Student: What is the target, and where does the binder sit?

Tutor: It is an anti-sigma factor antagonist from Streptosporangiaceae, possibly one domain of it. A 94-residue minibinder lies against a site of helices and neighboring loops. Every structure here is a model, and every binding outcome a prediction drawn from it, not a measurement.

Student: The target sequence is: MDEFTVDLDRHGDIVVIRLHGELDLRTAPTLRDCLAVALSQLDAPIVVVDASRLTFCDSSGVSVLLSGYGLAKAAGGHLALSCVGGRLTRVLEVTGLISHFQIFPTTHEALAELR

The starting binder is: NDDELFDDDFLEMIEVAFKNVFKNKENPEERLVEMYELIMEELLEMGSDNIKERMLEFSAIVIKQVKKFDPEKVEKVKKIIDGIVKKYIKKIEQ

Predicted structure:
């Protein structure tokens, strides 16, 4: 049984993707598929990836987030992160990608800014 | 299981990361070591049957990126990588 899950919620024109569990090589495809769905639903999609329930992340997880960022920009939209901490912070810092993403302390703040 | 480790998304991430490393001219070697060791630790955690082959594969990826962004650093980076690889081979053989 796979303990990694992804929840999609619509907040007006913004899609919030909530991550639960461990994001690694095994589970990255689940996030990739979810991002593809979210990014296809609207013109110029704005996505917030909420990492508050993420308990682990490695480079496979970050690679999927970067790919989603690129797809959102190509579609004229945006991808932001919220509630970034733990291993996700470490991987972003080591790869030099932390400044690549717009990062909010909370999803609430992300929604207020990106509306 | 780990056959898709160095897929297109991973290679794109590495390209962006190396671009950022070589844009920042202060101590890019330290950043490169940190990133290389991060990936090596991930390889160990996965427990791949062909971990030495994966190390060499990643080394080739790194050298390709260095050639692309700062070809003058290739020989220096090769020496750094050789040292890191020797360190991790010892960990495997303990």
């Amino acid at each position: 049984m796979d303990e990694f899950t992804v929840d999609l919620d619509r907040h007006g024109d913004i899609v919030v993707i909530r991550l639960h569990g461990e994001l690694d090589l095994r589970t990255a495809p689940t996030l990739r598929d979810c991002l593809a769905v979210a990014l296809s639903q609207l013109d110029a999609p704005i996505v917030v990836v909420d990492a508050s329930r993420l308990t682990f992340c490695d480079s496979s997880g970050v690679s999927v987030l970067l790919s989603g960022y690129g797809l959102a920009k190509a579609a004229g939209g945006h991808l932001a992160l919220s509630c970034v901490g733990g291993r996700l912070t470490r991987v972003l810092e080591v790869t030099g990608l932390i400044s690549h993403f717009q990062i909010f302390p909370t999803t609430h703040e992300a929604l207020a800014e990106l509306r | 299981n780990d056959d898709e480790l160095f897929d297109d998304d991973f290679l794109e991430m590495i390209e962006v990361a190396f671009k950022n490393v070589f844009k920042n001219k202060e101590n890019p070697e330290e950043r490169l070591v940190e990133m290389y060791e991060l990936i090596m630790e991930e390889l160990l955690e996965m427990g791949s049957d062909n971990i030495k082959e994966r190390m060499l594969e990643f080394s080739a990826i790194v050298i390709k990126q260095v050639k692309k962004f700062d070809p003058e650093k290739v020989e220096k980076v090769k020496k750094i990588i050789d040292g890191i690889v020797k360190k991790y081979i010892k960990k495997i053989e303990q």

What happens with the binder mutations D9E and A17D?

Tutor: In binder helix 1, Asp9 forms a salt bridge with target Arg32, rests on target Ser63 and hydrogen-bonds to target Ser67, while Ala17 meets target Thr95. The variant is computed to be strongly unfavorable, with no reliable placement. Glutamate may overreach, or a charge may fit poorly at 17.

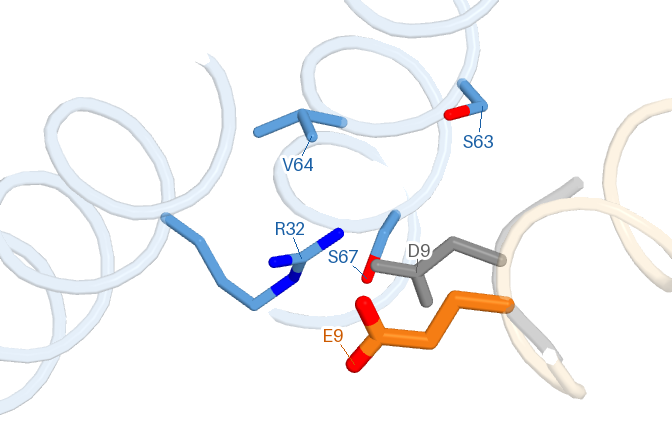
D9E overlaid on the earlier pose, with the old side chain gray, the new one orange, and target Arg32, Ser63 and Ser67 blue. In every panel, a dashed line is a polar contact in that particular model; the text goes by what most predictions agree on, which may be fewer bonds.

Student: What about D9R, L38Q and E45A?

Tutor: Asp9 pairs with target Arg32. In helix 2, Leu38 covers target Val91 and Val94, and Glu45 grazes target Phe56. The predicted effect is sharply negative, and the pose is uncertain. Repulsion between arginines and lost hydrophobic packing are both plausible causes.

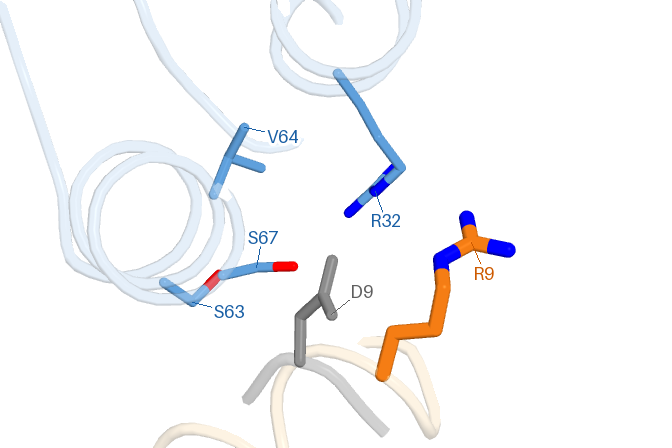
D9R overlaid on the earlier pose, near target Arg32 and Ser67.

Student: And L5R, E34K and E45D?

Tutor: Leu5, in the opening loop, lies against target Leu25; Glu34 and Glu45 in helix 2 brush target Val94 and Phe56, respectively. The calculation heavily disfavors this variant and gives no dependable complex. Perhaps charged arginine is a poor partner for leucine, though any of the three could matter.

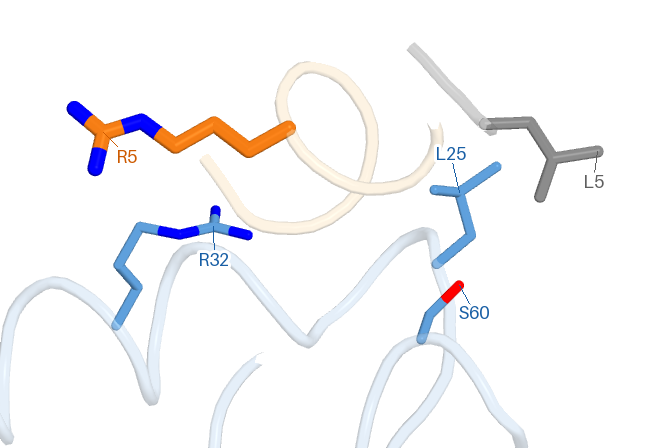
L5R overlaid on the earlier pose, near target Leu25, Arg32 and Ser60.

Student: How do L5F, D7E and E42H fare?

Tutor: Leu5 touches target Leu25, and loop residue Asp7 pairs with target Arg32. Glu42, in helix 2, hydrogen-bonds to the side chain and backbone of target Ser59, close to the like charge of target Asp58. The variant is far inferior by the score, with no trustworthy pose. Losing those hydrogen bonds might outweigh any relief from repulsion.

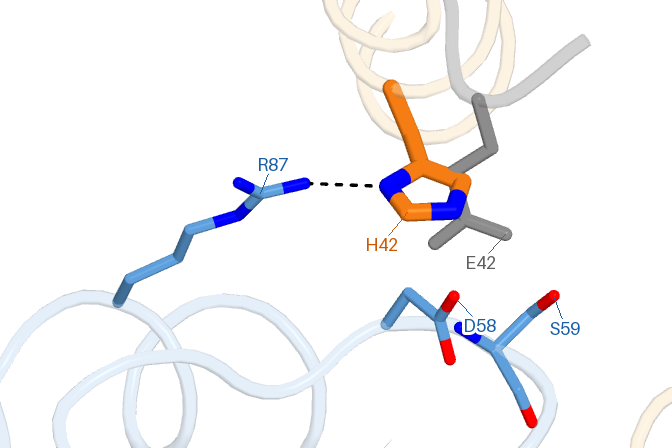
E42H with target Asp58, Ser59 and Arg87.

Student: What of N1H, E12P and L38Q?

Tutor: Asn1 in the loop skims target Leu25, Glu12 in helix 1 skims target Leu66, and Leu38 covers the target valines. This is computed to be very unfavorable. The binder adopts a different pose, with His1 just reaching target Arg90, Pro12 target Ser59, and Gln38 target Val94 and Gly96. Proline may distort the helix, and glutamine probably suits the valines poorly.

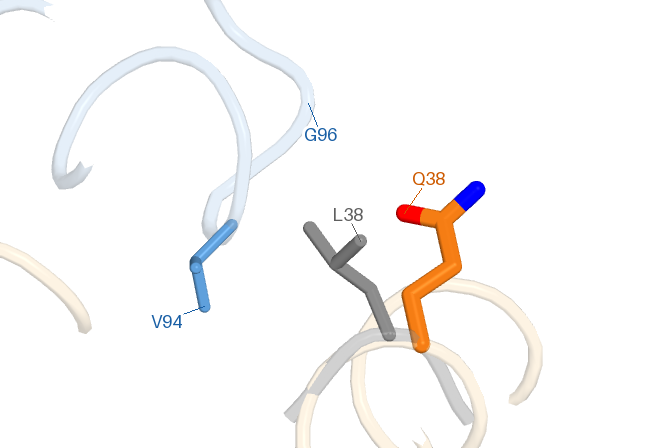
L38Q with target Val94 and Gly96, the old binder overlaid on the new pose.

Student: And D3L, L5M and L38F?

Tutor: Loop residue Asp3 has no lasting target contact, Leu5 meets target Leu25, and Leu38 meets target Val91 and Val94. The predicted effect is positive, making this the best design so far. Met5 keeps its partner, and Phe38 covers both valines plus target Arg90. Binder Met35 gains target Val94, while binder Met46 leaves target Leu25. The larger ring plausibly fills the patch better, although its contribution is not isolated.

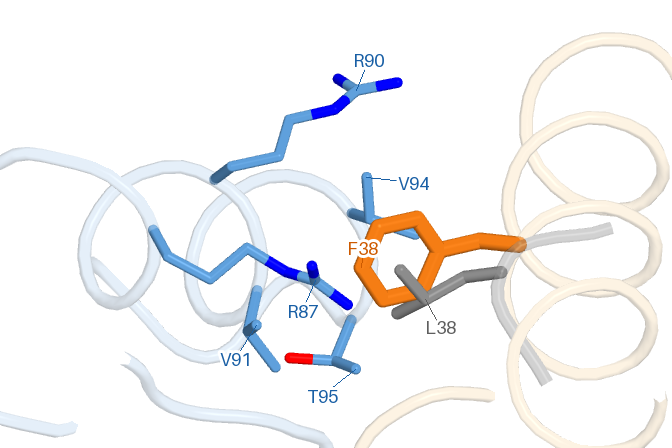
L38F with target Arg87, Arg90, Val91 and Val94.

Student: Building on that, what do F10Y, V16A and A17R do?

Tutor: All are in helix 1. Phe10 brushes target Ser59 and Ser63, Val16 nestles against target Leu66 and Leu97, and Ala17 meets target Thr95. The variant is strongly disfavored by the calculation and cannot be placed reliably. Alanine may leave a hydrophobic gap, and arginine may crowd position 17.

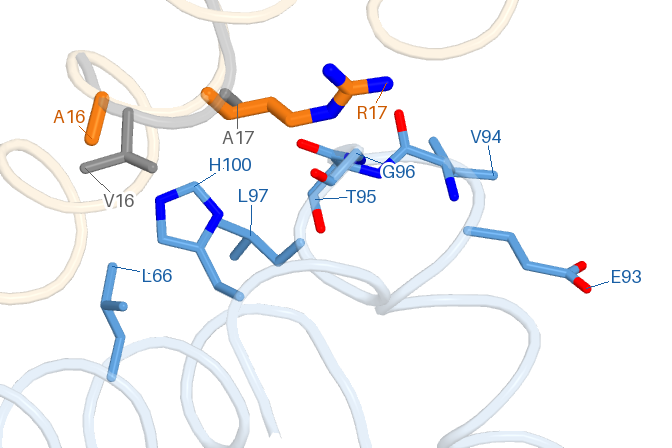
A17R and V16A overlaid on the earlier pose, near target Leu66, Thr95 and Leu97.

Student: What about E4A, D7E and D9N?

Tutor: Loop residue Glu4 grazes target Leu25, and both aspartates form salt bridges with target Arg32. By the score this is much inferior, and no convincing pose emerges. Lengthening one acid and neutralizing the other could disrupt their shared hold on the arginine.

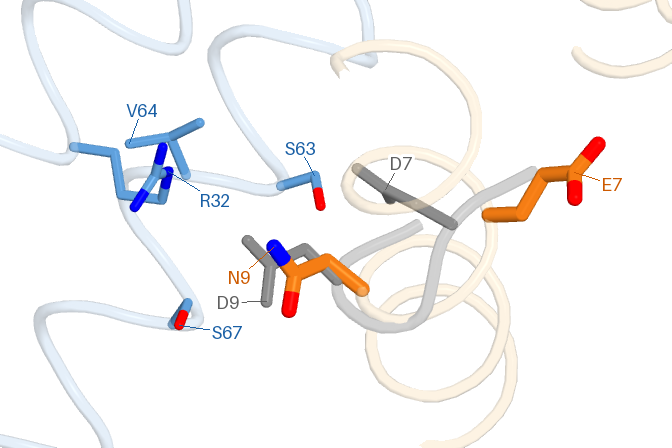
D9N and D7E with target Arg32, Ser63 and Ser67.

Student: And M5R with D9S?

Tutor: Met5 touches target Leu25; Asp9 engages target Arg32, Ser63 and Ser67. The predicted effect is negative. Arg5 retains the leucine contact and adds hydrogen bonds to target Ser59 and Ser60, but Ser9 keeps only target Ser63. The new bonds apparently do not repay the lost salt bridge and hydrogen bond.

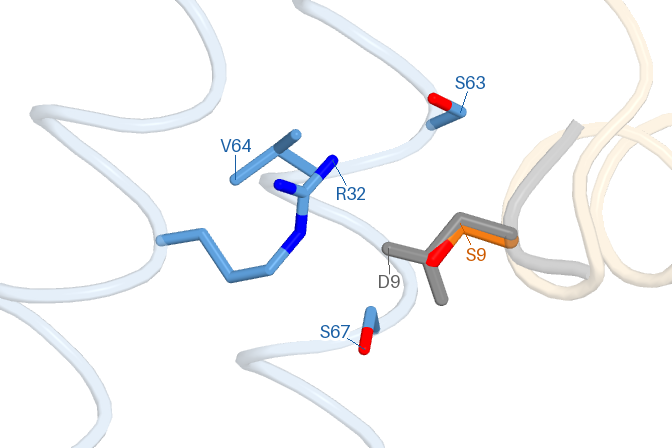
D9S with target Arg32, Ser63 and Ser67.

Student: How about E4S and V21F?

Tutor: Glu4 skims target Leu25, and Val21 in helix 1 makes no consistent target contact. The calculation favors this variant, so both mutations carry forward. Ser4 remains marginal, while Phe21 and binder Met35 now lie against target Thr95. The ring probably extends the interface where valine falls short.

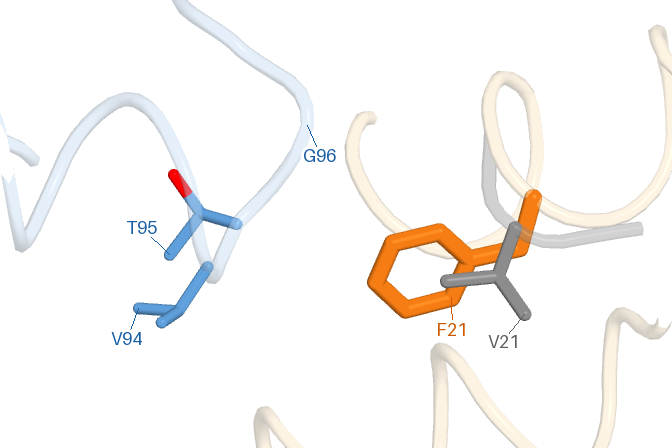
V21F with target Val94, Thr95 and Gly96.

Student: What follows from N20L, E34A and E42V?

Tutor: Asn20 in helix 1 hydrogen-bonds to the backbone of target Gly96. Glu34 by now pairs with target Arg90 and leans on target Val94, and Glu42 bonds to target Ser59. The variant is computed to be highly unfavorable, leaving its placement unresolved. None of the new side chains can make those polar interactions, which likely explains it.

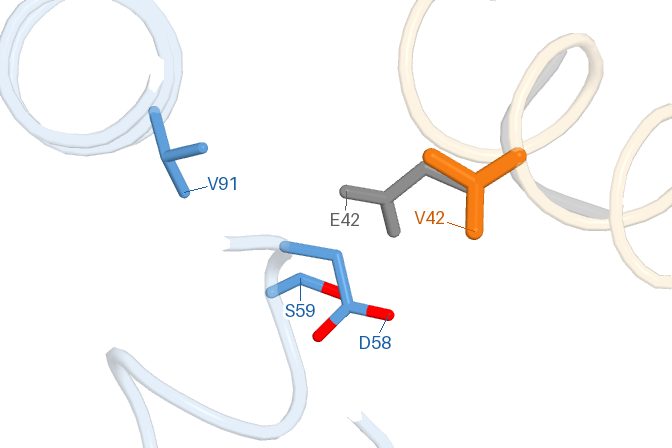
E42V overlaid on the earlier pose, near target Asp58, Ser59 and Val91.

Student: And A17S, N24K and L44Y?

Tutor: Ala17 rests on target Thr95; Asn24 in helix 1 and Leu44 in helix 2 lack stable target contacts. This is superior by the score and becomes the best design so far. Ser17 hydrogen-bonds to the backbone of target Thr95, while Lys24 and Tyr44 remain unengaged. Binder Phe21, Phe38 and Ile39 gain target Gly96, Arg87 and Ser59, respectively. Serine may help by adding a bond with little bulk, though the other mutations could contribute.

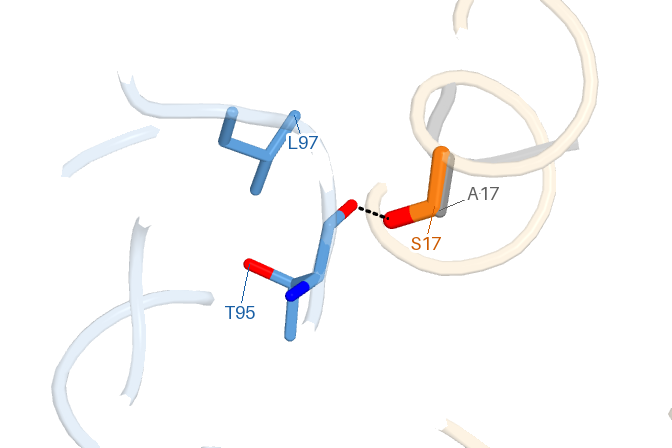
A17S with target Thr95 and Leu97.

Student: What do M5Y, E12L and F38E do?

Tutor: Met5 meets target Leu25, Glu12 brushes target Leu66, and Phe38 spans target Arg87, Arg90, Val91 and Val94. The variant is disfavored by the calculation. Tyr5 keeps its partner and hydrogen-bonds to target Ser59, while Leu12 stays peripheral. Glu38 forms salt bridges with both arginines but loses target Val91, and binder Phe21 loses target Gly96. Hydrophobic coverage at 38 may be worth more than charge pairing.

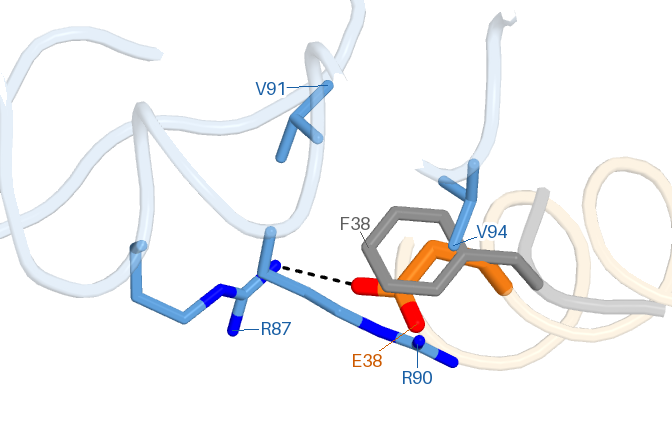
F38E with target Arg87, Arg90, Val91 and Val94.

Student: And M35F, I39V and D70S?

Tutor: In helix 2, Met35 touches target Thr95 and Ile39 target Ser59; loop residue Asp70 has no regular target partner. The predicted effect is about neutral, so the mutations are not kept. Phe35 adds target Val94 and binder Phe10 gains target Ser59 and Ser60. However, Val39 makes only glancing contact, and binder Arg31 and Phe38 lose target Glu93 and Arg87, respectively. Gains and losses may cancel.

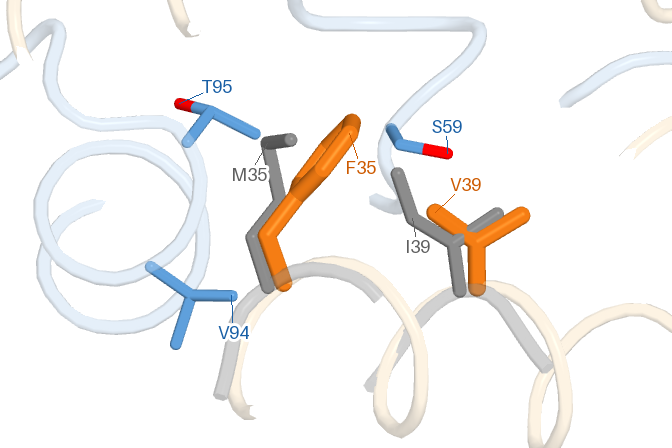
M35F and I39V with target Ser59, Val94 and Thr95.

Student: What about F21M, I39V and I61S?

Tutor: Phe21 covers target Thr95 and Gly96, Ile39 meets target Ser59, and Ile61 in helix 3 has no persistent target contact. The variant is far inferior by the score. Met21 keeps only the threonine, Val39 loosens, and binder Arg31 and Glu34 lose contacts while Phe10 and Met35 gain some. These shifts hardly explain so large a drop; serine at 61 might destabilize the binder's own fold.

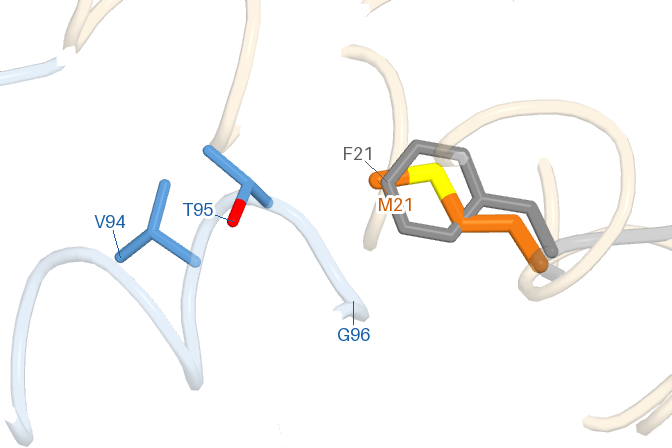
F21M with target Val94, Thr95 and Gly96.

Student: How do R31K, V33I and M35F fare?

Tutor: In helix 2, Arg31 hydrogen-bonds to the backbone of target Glu93, Val33 lacks a regular target partner, and Met35 meets target Thr95. The calculation finds little difference, and the best design so far stands. Lys31 loses the bond, Ile33 stays unengaged, and Phe35 adds target Val94. Binder Phe10 gains packing as Phe38 and Ile39 shed some, suggesting another even trade.

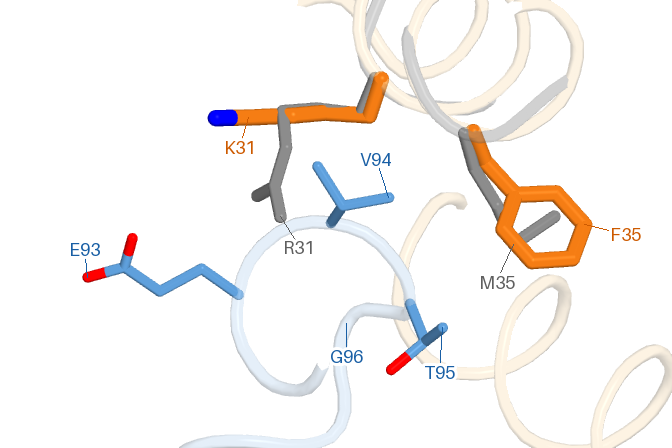
M35F and R31K with target Glu93, Val94 and Thr95.

Student: And E34F with M35Q?

Tutor: Glu34 pairs with target Arg90 and touches target Val94, while Met35 lies on target Thr95. The predicted effect is strongly negative, with no credible pose. Removing the salt bridge, making position 35 polar, or both could be responsible.

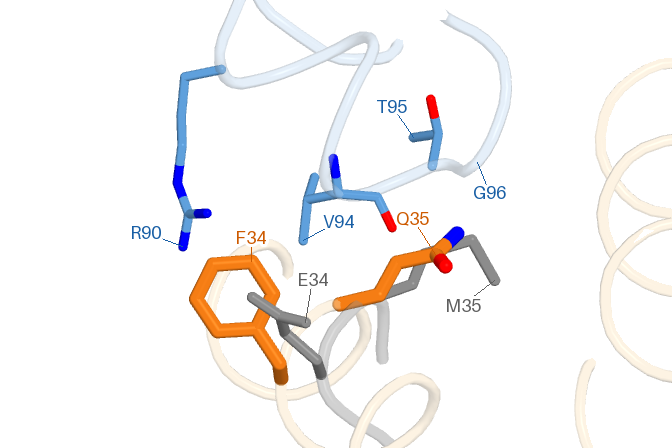
M35Q and E34F overlaid on the earlier pose, near target Arg90, Val94 and Thr95.

Student: What about Y36F and I39V?

Tutor: Tyr36 in helix 2 makes no sustained target contact, and Ile39 meets target Ser59. The variant is roughly level by the score and is not adopted. Phe36 remains unengaged, Val39 only brushes the serine, and binder Phe21 loses target Gly96. Those contacts seem to matter little.

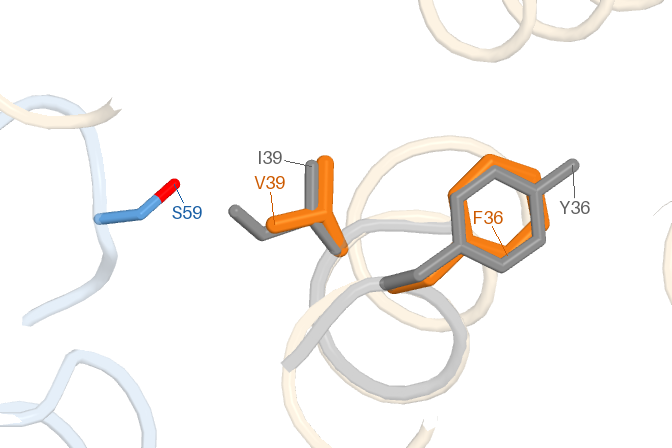
I39V and Y36F with target Ser59.

Student: Which design is best overall?

Tutor: The one carrying D3L, E4S, L5M, A17S, V21F, N24K, L38F and L44Y. It is far superior to the start by the score, and its interface is predicted with confidence.

Its sequence is: NDLSMFDDDFLEMIEVSFKNFFKKKENPEERLVEMYEFIMEELYEMGSDNIKERMLEFSAIVIKQVKKFDPEKVEKVKKIIDGIVKKYIKKIEQ

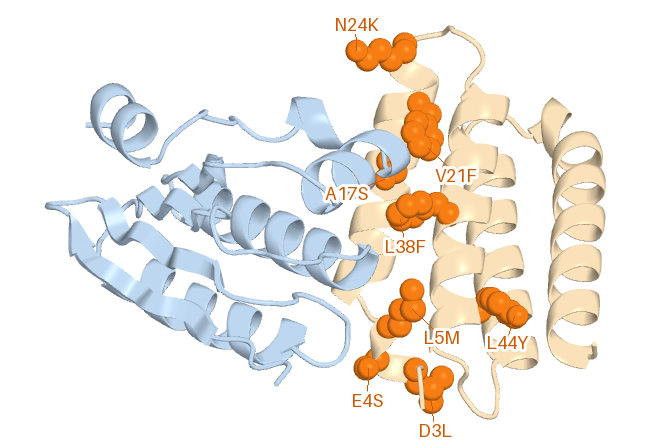
The whole final complex, with the target pale blue, the binder pale orange, and side chains that differ from the start as orange spheres.

Student: So what does this target want from a binder?

Tutor: The predictions favor hydrophobic packing bordered by well-placed polar groups, though mutations come in sets, so individual roles are inferred. Binder Met13 and Val16 cover target Leu66 and Leu97, and Met5 meets target Leu25. Aromatic rings suit position 38, over target Val91 and Val94, and position 21, over target Thr95. Position 35 accepts methionine or phenylalanine.

Around these, the calculation favors aspartates at 7 and 9 for target Arg32, glutamate at 34 for target Arg90, and glutamate at 42 for target Ser59 and Arg87. Binder Ser17 and Asn20 supply compact hydrogen-bonding groups for the target backbone at Thr95 and Gly96. The predictions argue against replacing those acids, putting a charged side chain at 17, shrinking Val16, making 35 or 38 polar, or placing proline in helix 1.